The target was a type II bacterial toxin-antitoxin system ParE-like toxin domain-containing protein.

Target sequence: MRILVTPTFERTVKKLHRQQKTALDEAVRTIASQPAAGETKVGDLAGVQVYKFRMGNLLCLLACRALDENTLKLLMVGPHENFYRDLKRLDG

Starting antibody Fv, numbered sequentially along each chain: VH: QVQLKQSGPGLVAPSQSLSITCTVSGFSLSDYWISWVRQPPGKGLEWLGVIFPKGTTAYNSALKSRLTISKDNSKSQVFLKMNSLQSEDTARYYCASQLYPDDGMQYWGQGTSVTVSA VL: DVLMTQSPLSLPVSLGDQASISCRSSQSLRGYSGNPLLEWYLQKPGQSPKLLIYKVSNRASGVPNRFSGSGSGTDFTLKISRVEAEDLGVYYCFQSGFLPMTFGGGTKLEIK

Backbone model:
């Protein structure tokens, strides 16, 4: 599975501490190996999958899009609050 | 002290299933990754799969239809099951563990020698 | 799948020589967090593999400083500055950043 990222995702990851990166890595590997673990979105976010996970005590969301059966693009990661509003602002 | 101890049968008939248990001590399976790796006699290492702390699994692409990795956190045990064994599955099978994704596989079991003979 | 190719397959040395082992990947190992998850393992005869280097260049606990790792992108190198008898065995590179995780074919370090 090839993994691609958006600039937004990349900037967020650079700010994470090691424990936060560990939680994110497990989430990325989970949805890459089991795409059904994510919730498929509709409407403005059609084709986007969103996976819920915890980063410490904080509920976070990971948004991604399968580009083909071997390629996953990571769009955004962050706290649940305002996540969908911010995700809709990404050009994609 | 972290230890991984393996158990399981050493001789398996063709077309049968293999089951190997990796019993861990010195850490919690809810925190650690467990990978399975095999090595045919005289050959290199081959990664088989991983079970993550939360129980999600990923497998070697060529073998995934025959592999199941599972665990019982309360017993500190991780299980490898492989179906439909053939002679080319003869190998030494290892479990290995890591705490963080970027730490590498720091702790290894002693390995289980499995022979598939006609 | 990411193919990992090691060279040489066999590396005969005299004790005290410098040794250099190459590992190349079929695609960049730069992951979504930036750093490649490239590891080196040593397997001595009759033993389980032992982690030497993780994250390209970080020595695992108890690994002597004569071992060093370097590289980026698709090209990675393990160097041993002065080979000792305890260093003999088969060296494997391993990428753990992409699923499935994959080993290189191995490099046997042996005495001339």
């Amino acid at each position: 599975m090839r993994i691609l990222v958006t600039p937004t995702f990349e900037r967020t990851v650079k700010k994470l501490h090691r424990q936060q990166k560990t939680a994110l890595d497990e989430a990325v590997r989970t949805i890459a190996s089991q795409p059904a673990a994510g919730e498929t979105k509709v409407g403005d976010l059609a084709g986007v999958q969103v996976y819920k996970f915890r980063m410490g005590n904080l509920l976070c969301l990971l948004a991604c899009r399968a580009l083909d059966e071997n390629t996953l693009k990571l769009l955004m990661v962050g706290p649940h609050e305002n996540f969908y509003r911010d995700l809709k602002r990404l050009d994609g | 002290q972290v230890q991984l101890k393996q158990s399981g049968p050493g001789l398996v008939a063709p077309s049968q299933s293999l089951s190997i248990t990796c019993t861990v001590s010195g850490f919690s399976l809810s925190d650690y990754w467990i990978s399975w790796v095999r090595q045919p006699p005289g050959k290199g290492l081959e990664w088989l799969g991983v079970i993550f702390p939360k129980g999600t699994t990923a497998y070697n692409s060529a073998l995934k239809s025959r592999l199941t990795i599972s665990k019982d956190n309360s017993k500190s045990q991780v299980f490898l099951k492989m179906n439909s064994l053939q002679s080319e599955d003869t190998a030494r099978y290892y479990c290995a563990s890591q705490l963080y994704p970027d730490d590498g596989m720091q702790y290894w079991g002693q390995g289980t020698s499995v022979t598939v003979s006609a | 799948d990411v193919l990992m190719t090691q060279s040489p397959l066999s590396l005969p040395v005299s004790l005290g020589d410098q040794a250099s082992i190459s590992c190349r990947s079929s695609q960049s190992l730069r992951g979504y967090s930036g750093n490649p998850l490239l590891e080196w393992y040593l397997q001595k005869p009759g033993q389980s593999p032992k982690l030497l280097i993780y994250k390209v260049s970080n020595r695992a606990s108890g690994v002597p400083n004569r071992f060093s790792g370097s590289g980026s992108g698709t090209d990675f190198t393990l160097k041993i500055s002065r080979v000792e008898a305890e260093d003999l065995g088969v060296y494997y590179c391993f990428q753990s950043g992409f699923l499935p995780m994959t080993f290189g074919g191995g490099t046997k370090l042996e005495i001339k």

All structures and outcomes described here were computed, by predicting each complex and scoring its interface, and none was measured.

The first candidate carried heavy-chain F52E, replacing a CDR-H2 phenylalanine that rested against target R29. It was far inferior by the score, and no reliable binding pose emerged. Although glutamate could in principle pair with arginine, this site probably favored a broad, uncharged ring.

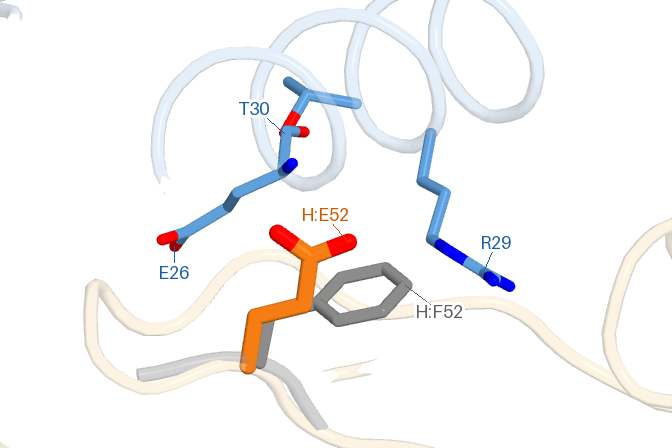
Heavy-chain F52E overlaid on the parent pose near target E26, R29 and T30, with the old side chain gray, the new one orange and target residues blue. Here and below, any dashes link polar atoms that lie close in one sampled model; only those that persist from model to model count as bonds in the text.

Heavy-chain W33, in CDR-H1, also lay against target R29. The substitution W33K was predicted to be damaging and left the docking uncertain. An indole can stack against arginine, whereas lysine offers little flat surface and may have been repelled.

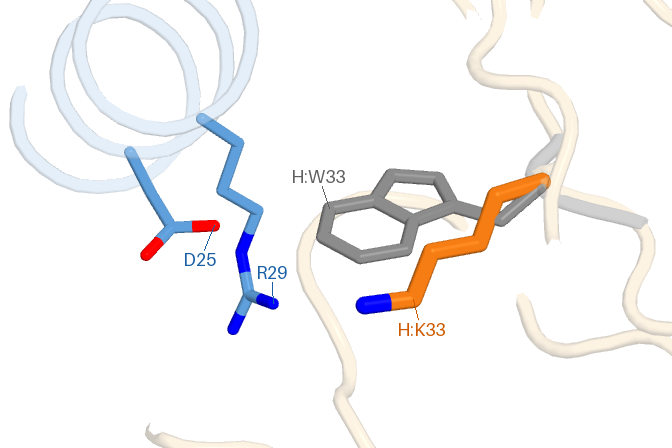
Heavy-chain W33K overlaid on the parent pose, with target D25 and R29.

In CDR-H3, heavy-chain Y100I replaced a tyrosine that contacted target T22. This candidate was inferior by the score and could not be placed with confidence. Hydrophobicity alone apparently did not make up for the reach and shape of the ring.

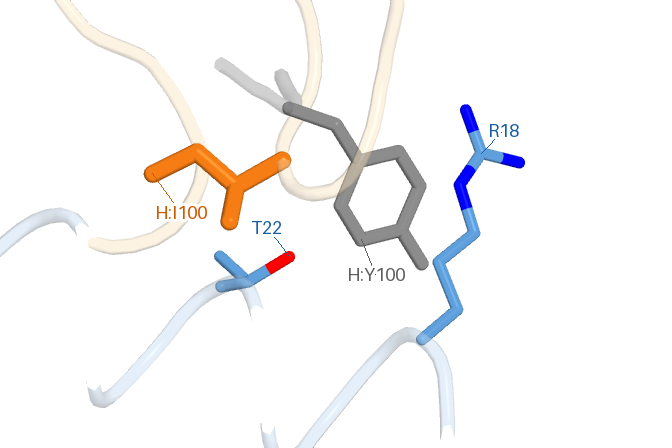
Heavy-chain Y100I overlaid on the parent pose, with target R18 and T22.

Heavy-chain K54S/D102E changed a CDR-H2 lysine that leaned on target E26 and a CDR-H3 aspartate that formed a salt bridge with target R18. The pair was predicted to be advantageous and became the parent sequence. S54 hydrogen-bonded to E26, while E102 kept the bridge. Heavy-chain W33 gained contact with target T22 and D25, although heavy-chain F52 lost R29 and Y100 lost T22. A short hydroxyl side chain may have suited E26 better than a flexible lysine, but neither substitution was tested alone.

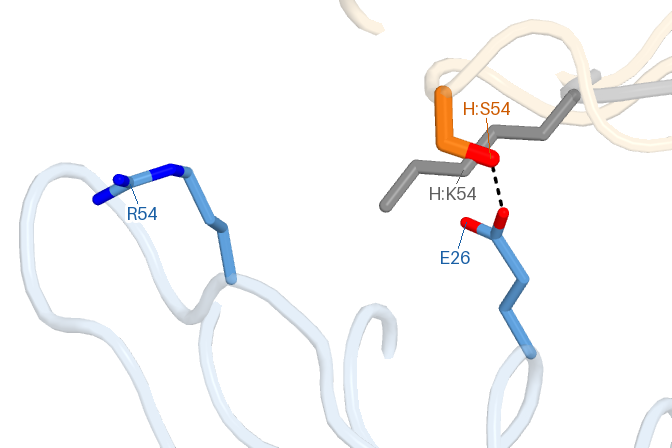
Heavy-chain K54S, with target E26 and R54.

Light-chain Y32K altered a CDR-L1 tyrosine that nestled among target I3, F9, L24, D25, V28 and L74 and hydrogen-bonded to D25. The prediction was severely damaging, with no dependable pose. Burying a charge among these largely hydrophobic residues was probably costly, even with an aspartate nearby.

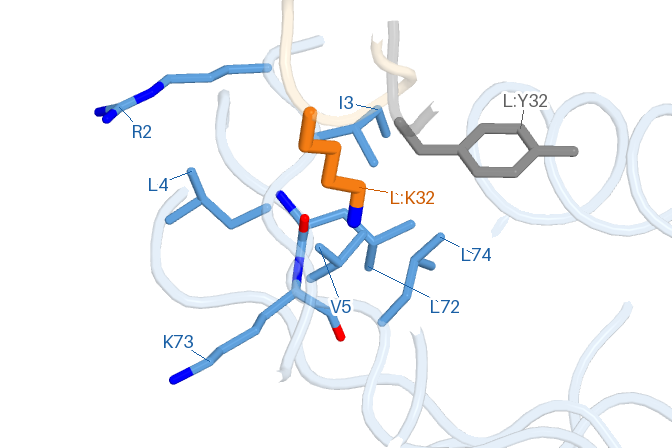
Light-chain Y32K overlaid on the parent pose, with target I3, V5, L74 and neighboring residues.

Heavy-chain F52R was combined with light-chain Q27Y. The phenylalanine now lay against target E26, and the CDR-L1 glutamine only grazed target M1. By the score the combination was far inferior, and its placement was unresolved. Both charged replacements of F52 had thus fared badly, consistent with a need for the ring, though Q27Y may have contributed here.

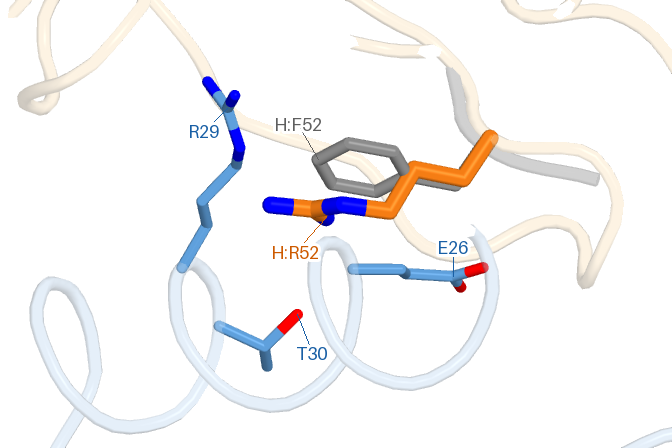
Heavy-chain F52R overlaid on the parent pose, with target E26, R29 and T30.

In CDR-L3, light-chain S96E/G97E replaced a serine whose backbone hydrogen-bonded to target R29 and a glycine that brushed the same residue. The two glutamates were predicted to be highly damaging and gave no trustworthy complex. Because the hydrogen bond came from the main chain, loop shape may have mattered more than charge complementarity, and larger side chains could have distorted it.

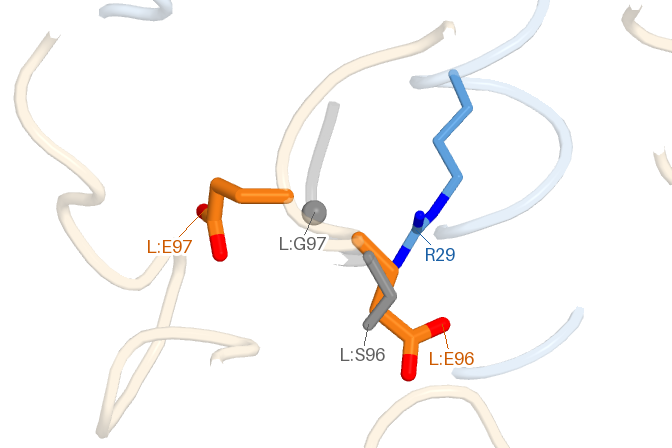
Light-chain S96E/G97E overlaid on the parent pose, with target R29.

Light-chain Y32R returned to the tyrosine that joined the target's hydrophobic patch to D25. The candidate was far inferior by the score and lacked a settled pose. Arginine is flat at its tip and donates hydrogen bonds, but its charge presumably suited the patch as poorly as that of lysine.

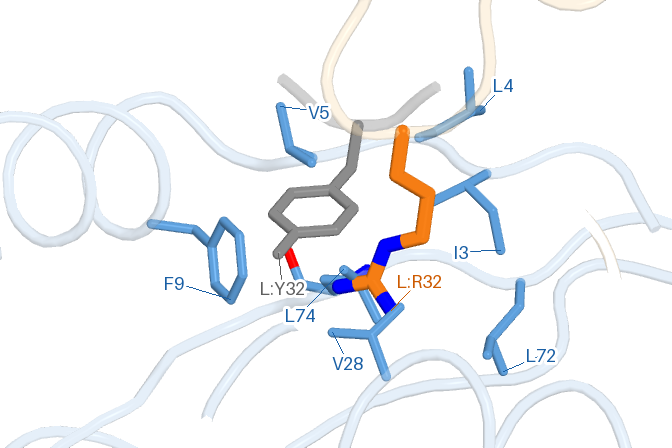
Light-chain Y32R overlaid on the parent pose, with target I3, F9, V28, L74 and neighboring residues.

Light-chain L99, in CDR-L3, rested on target R29. Enlarging it with L99W was predicted to be very damaging, and the binding mode became uncertain. The indole may have been too bulky for the space that leucine occupied.

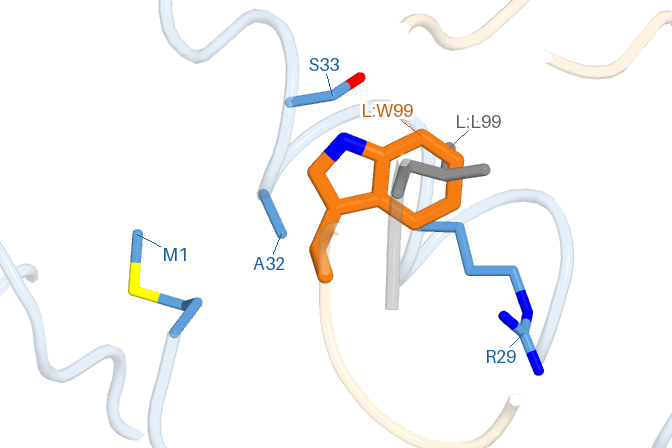
Light-chain L99W, with target M1, R29, A32 and S33.

Light-chain Y32H put a smaller aromatic ring in place of the tyrosine lying against target F9, L24 and V28 and bonded to D25. This was far inferior by the score, again without a credible pose. Together with the lysine and arginine results, it suggested that the site needed a large, mostly nonpolar ring with a hydroxyl able to reach D25.

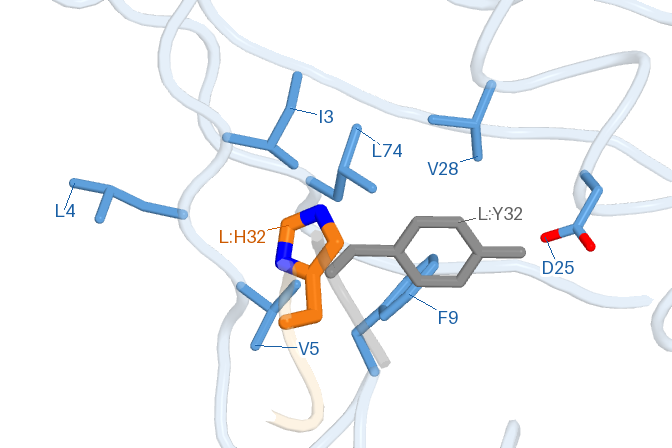
Light-chain Y32H overlaid on the parent pose, with target F9, D25, V28 and neighboring residues.

Light-chain L29V shortened a CDR-L1 residue that had no persistent contact with the target. The substitution was predicted to be strongly advantageous and was carried into the parent sequence. Valine made no steady contact either, but light-chain Y32 exchanged target I3 and L74 for V13, and light-chain F98 settled against target M1 and I3. Heavy-chain E102 lost its salt bridge to R18. The benefit was probably indirect, perhaps a reseating of the loop bearing Y32, since the contacts alone did not explain its size.

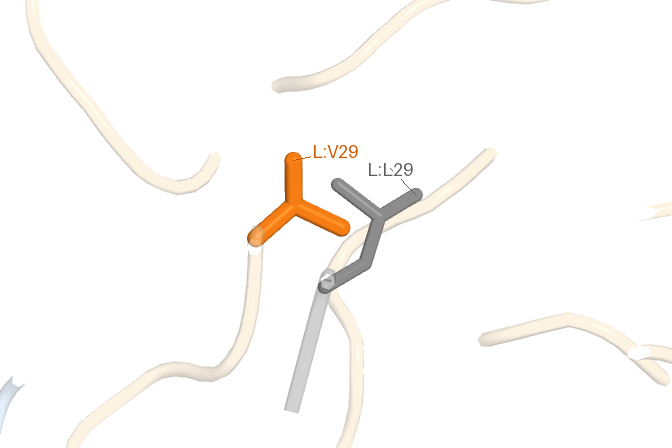
Light-chain L29V, with no target residue close enough to be drawn.

Heavy-chain P101R and light-chain G97W together replaced a CDR-H3 proline lying on target T22 and D25 and the glycine that skimmed target R29. The result was far inferior by the score, with no well-defined pose. Both substitutions added bulk and removed a residue with unusual backbone geometry, so either could have disturbed its loop.

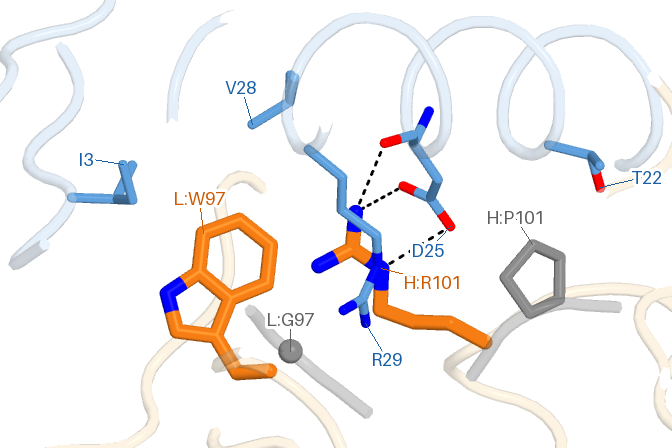
Heavy-chain P101R and light-chain G97W, with target I3, T22, D25, V28 and R29.

Heavy-chain Y100S with light-chain F98S removed two rings, the former now against target R18 and the latter against target M1 and I3. The pairing was predicted to be severely damaging. S100 made only glancing contact with R18, as did S98 with M1 and R29. Despite some new packing elsewhere, heavy-chain W33 lost target E26 and R29, and heavy-chain D103 lost its salt bridge to R18. The serines probably left too little surface to hold the interface in place, although their separate effects were unknown.

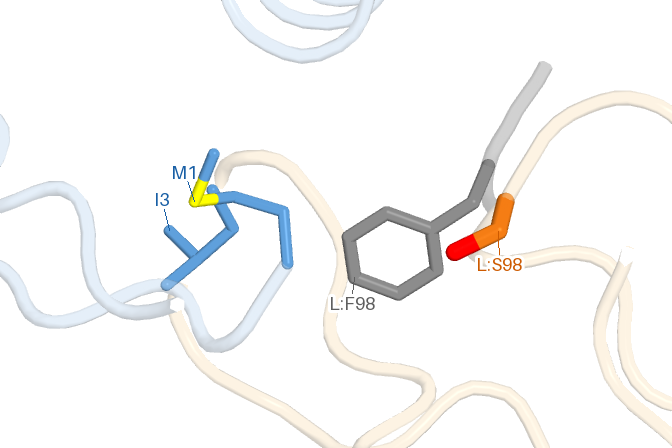
Light-chain F98S, with target M1 and I3.

Light-chain S33R lengthened the residue next to Y32, a serine that did not steadily touch the target. Superior by the score, this candidate became the parent sequence. The arginine lay along target V13 and K21 and formed a salt bridge with D25. Light-chain Y32 also regained target L74, and the backbone of light-chain G97 hydrogen-bonded to target R29. The added packing and ion pair apparently outweighed the nearby positive charge of K21.

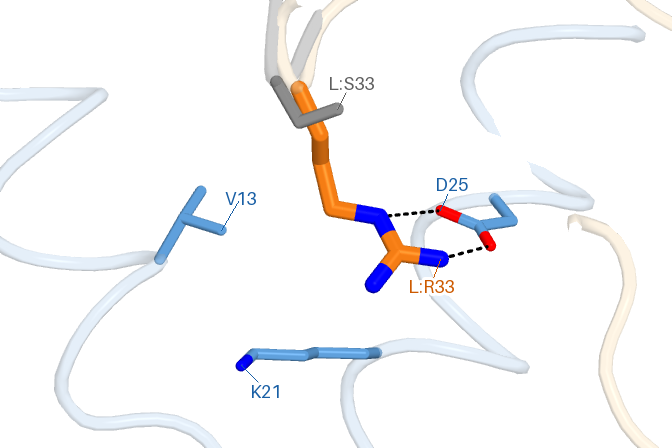
Light-chain S33R, with target V13, K21 and D25.

Heavy-chain T56S removed a methyl group from a CDR-H2 threonine that lightly touched target E26 and T30. It was predicted to be tolerated, with essentially no change, and the parent sequence was kept. Serine still grazed E26, suggesting that the methyl had contributed little at this edge of the interface.

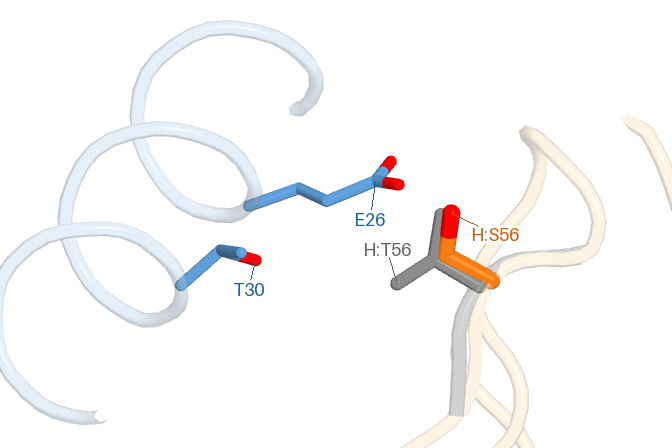
Heavy-chain T56S, with target E26 and T30.

Heavy-chain P101L changed, on its own, the proline seated on target T22 and D25. The score marked it as far inferior. Leucine contacted target R29 instead, and the hydrogen bond from light-chain G97 to R29 disappeared, while heavy-chain T56 gained one to target E26. Proline's compact, rigid ring probably fitted the target helix in a way that longer side chains could not, which would also agree with the P101R result.

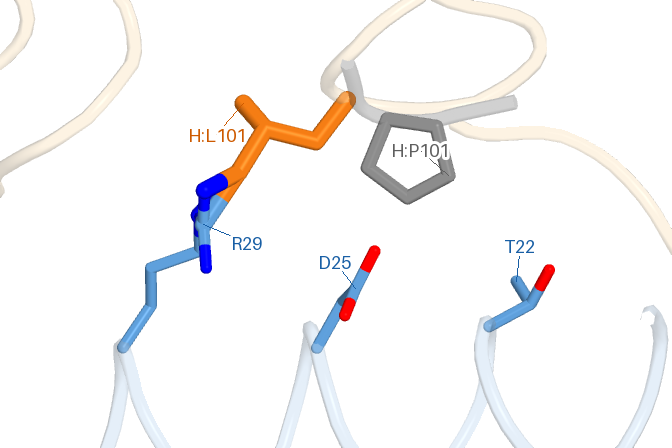
Heavy-chain P101L, with target T22, D25 and R29.

The best design combined heavy-chain K54S/D102E with light-chain L29V/S33R. It was far superior to the starting antibody by the score, and its interface was predicted with confidence.

Final sequence: VH: QVQLKQSGPGLVAPSQSLSITCTVSGFSLSDYWISWVRQPPGKGLEWLGVIFPSGTTAYNSALKSRLTISKDNSKSQVFLKMNSLQSEDTARYYCASQLYPEDGMQYWGQGTSVTVSA VL: DVLMTQSPLSLPVSLGDQASISCRSSQSVRGYRGNPLLEWYLQKPGQSPKLLIYKVSNRASGVPNRFSGSGSGTDFTLKISRVEAEDLGVYYCFQSGFLPMTFGGGTKLEIK

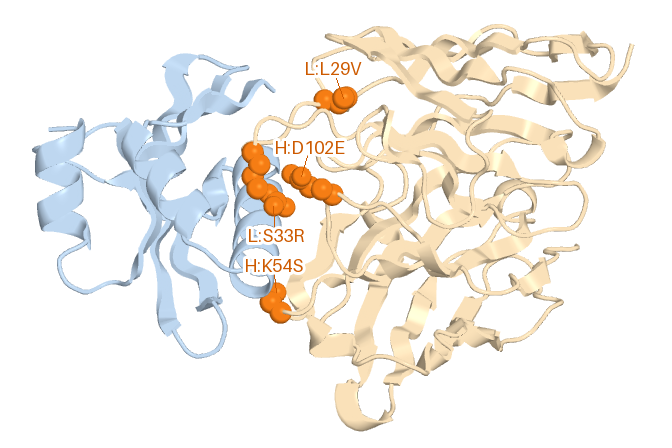
The final complex, with the target pale blue, the binder pale orange and the side chains that differ from the start shown as orange spheres.

The predictions favored a binder that gripped the target helix running from R18 to S33 and covered the hydrophobic patch beside it. Light-chain Y32 was central, contacting target F9, V13, L24, V28 and L74 while hydrogen-bonding to D25. Around it, the favored light-chain residues were valine at 29 for apparent loop support, arginine at 33 to pair with D25, and phenylalanine at 98 over target M1 and I3. Target R29 was best met by the backbone of small light-chain S96 and G97, a medium-sized light-chain L99 and the ring of heavy-chain W33. Elsewhere on the heavy chain, the predictions favored an aromatic F52 and a hydrogen-bonding S54 at target E26, proline at 101 against T22 and D25, and Y100 with an acidic D103 at R18. Heavy-chain E102 ended near the like-charged D25, so its own value remained uncertain.

The changes to avoid, by these predictions, were replacing interface rings with charged or smaller side chains and adding bulk to the close-fitting CDR3 loops. A complementary charge was favored where it added a contact from an unused position and left the existing packing intact.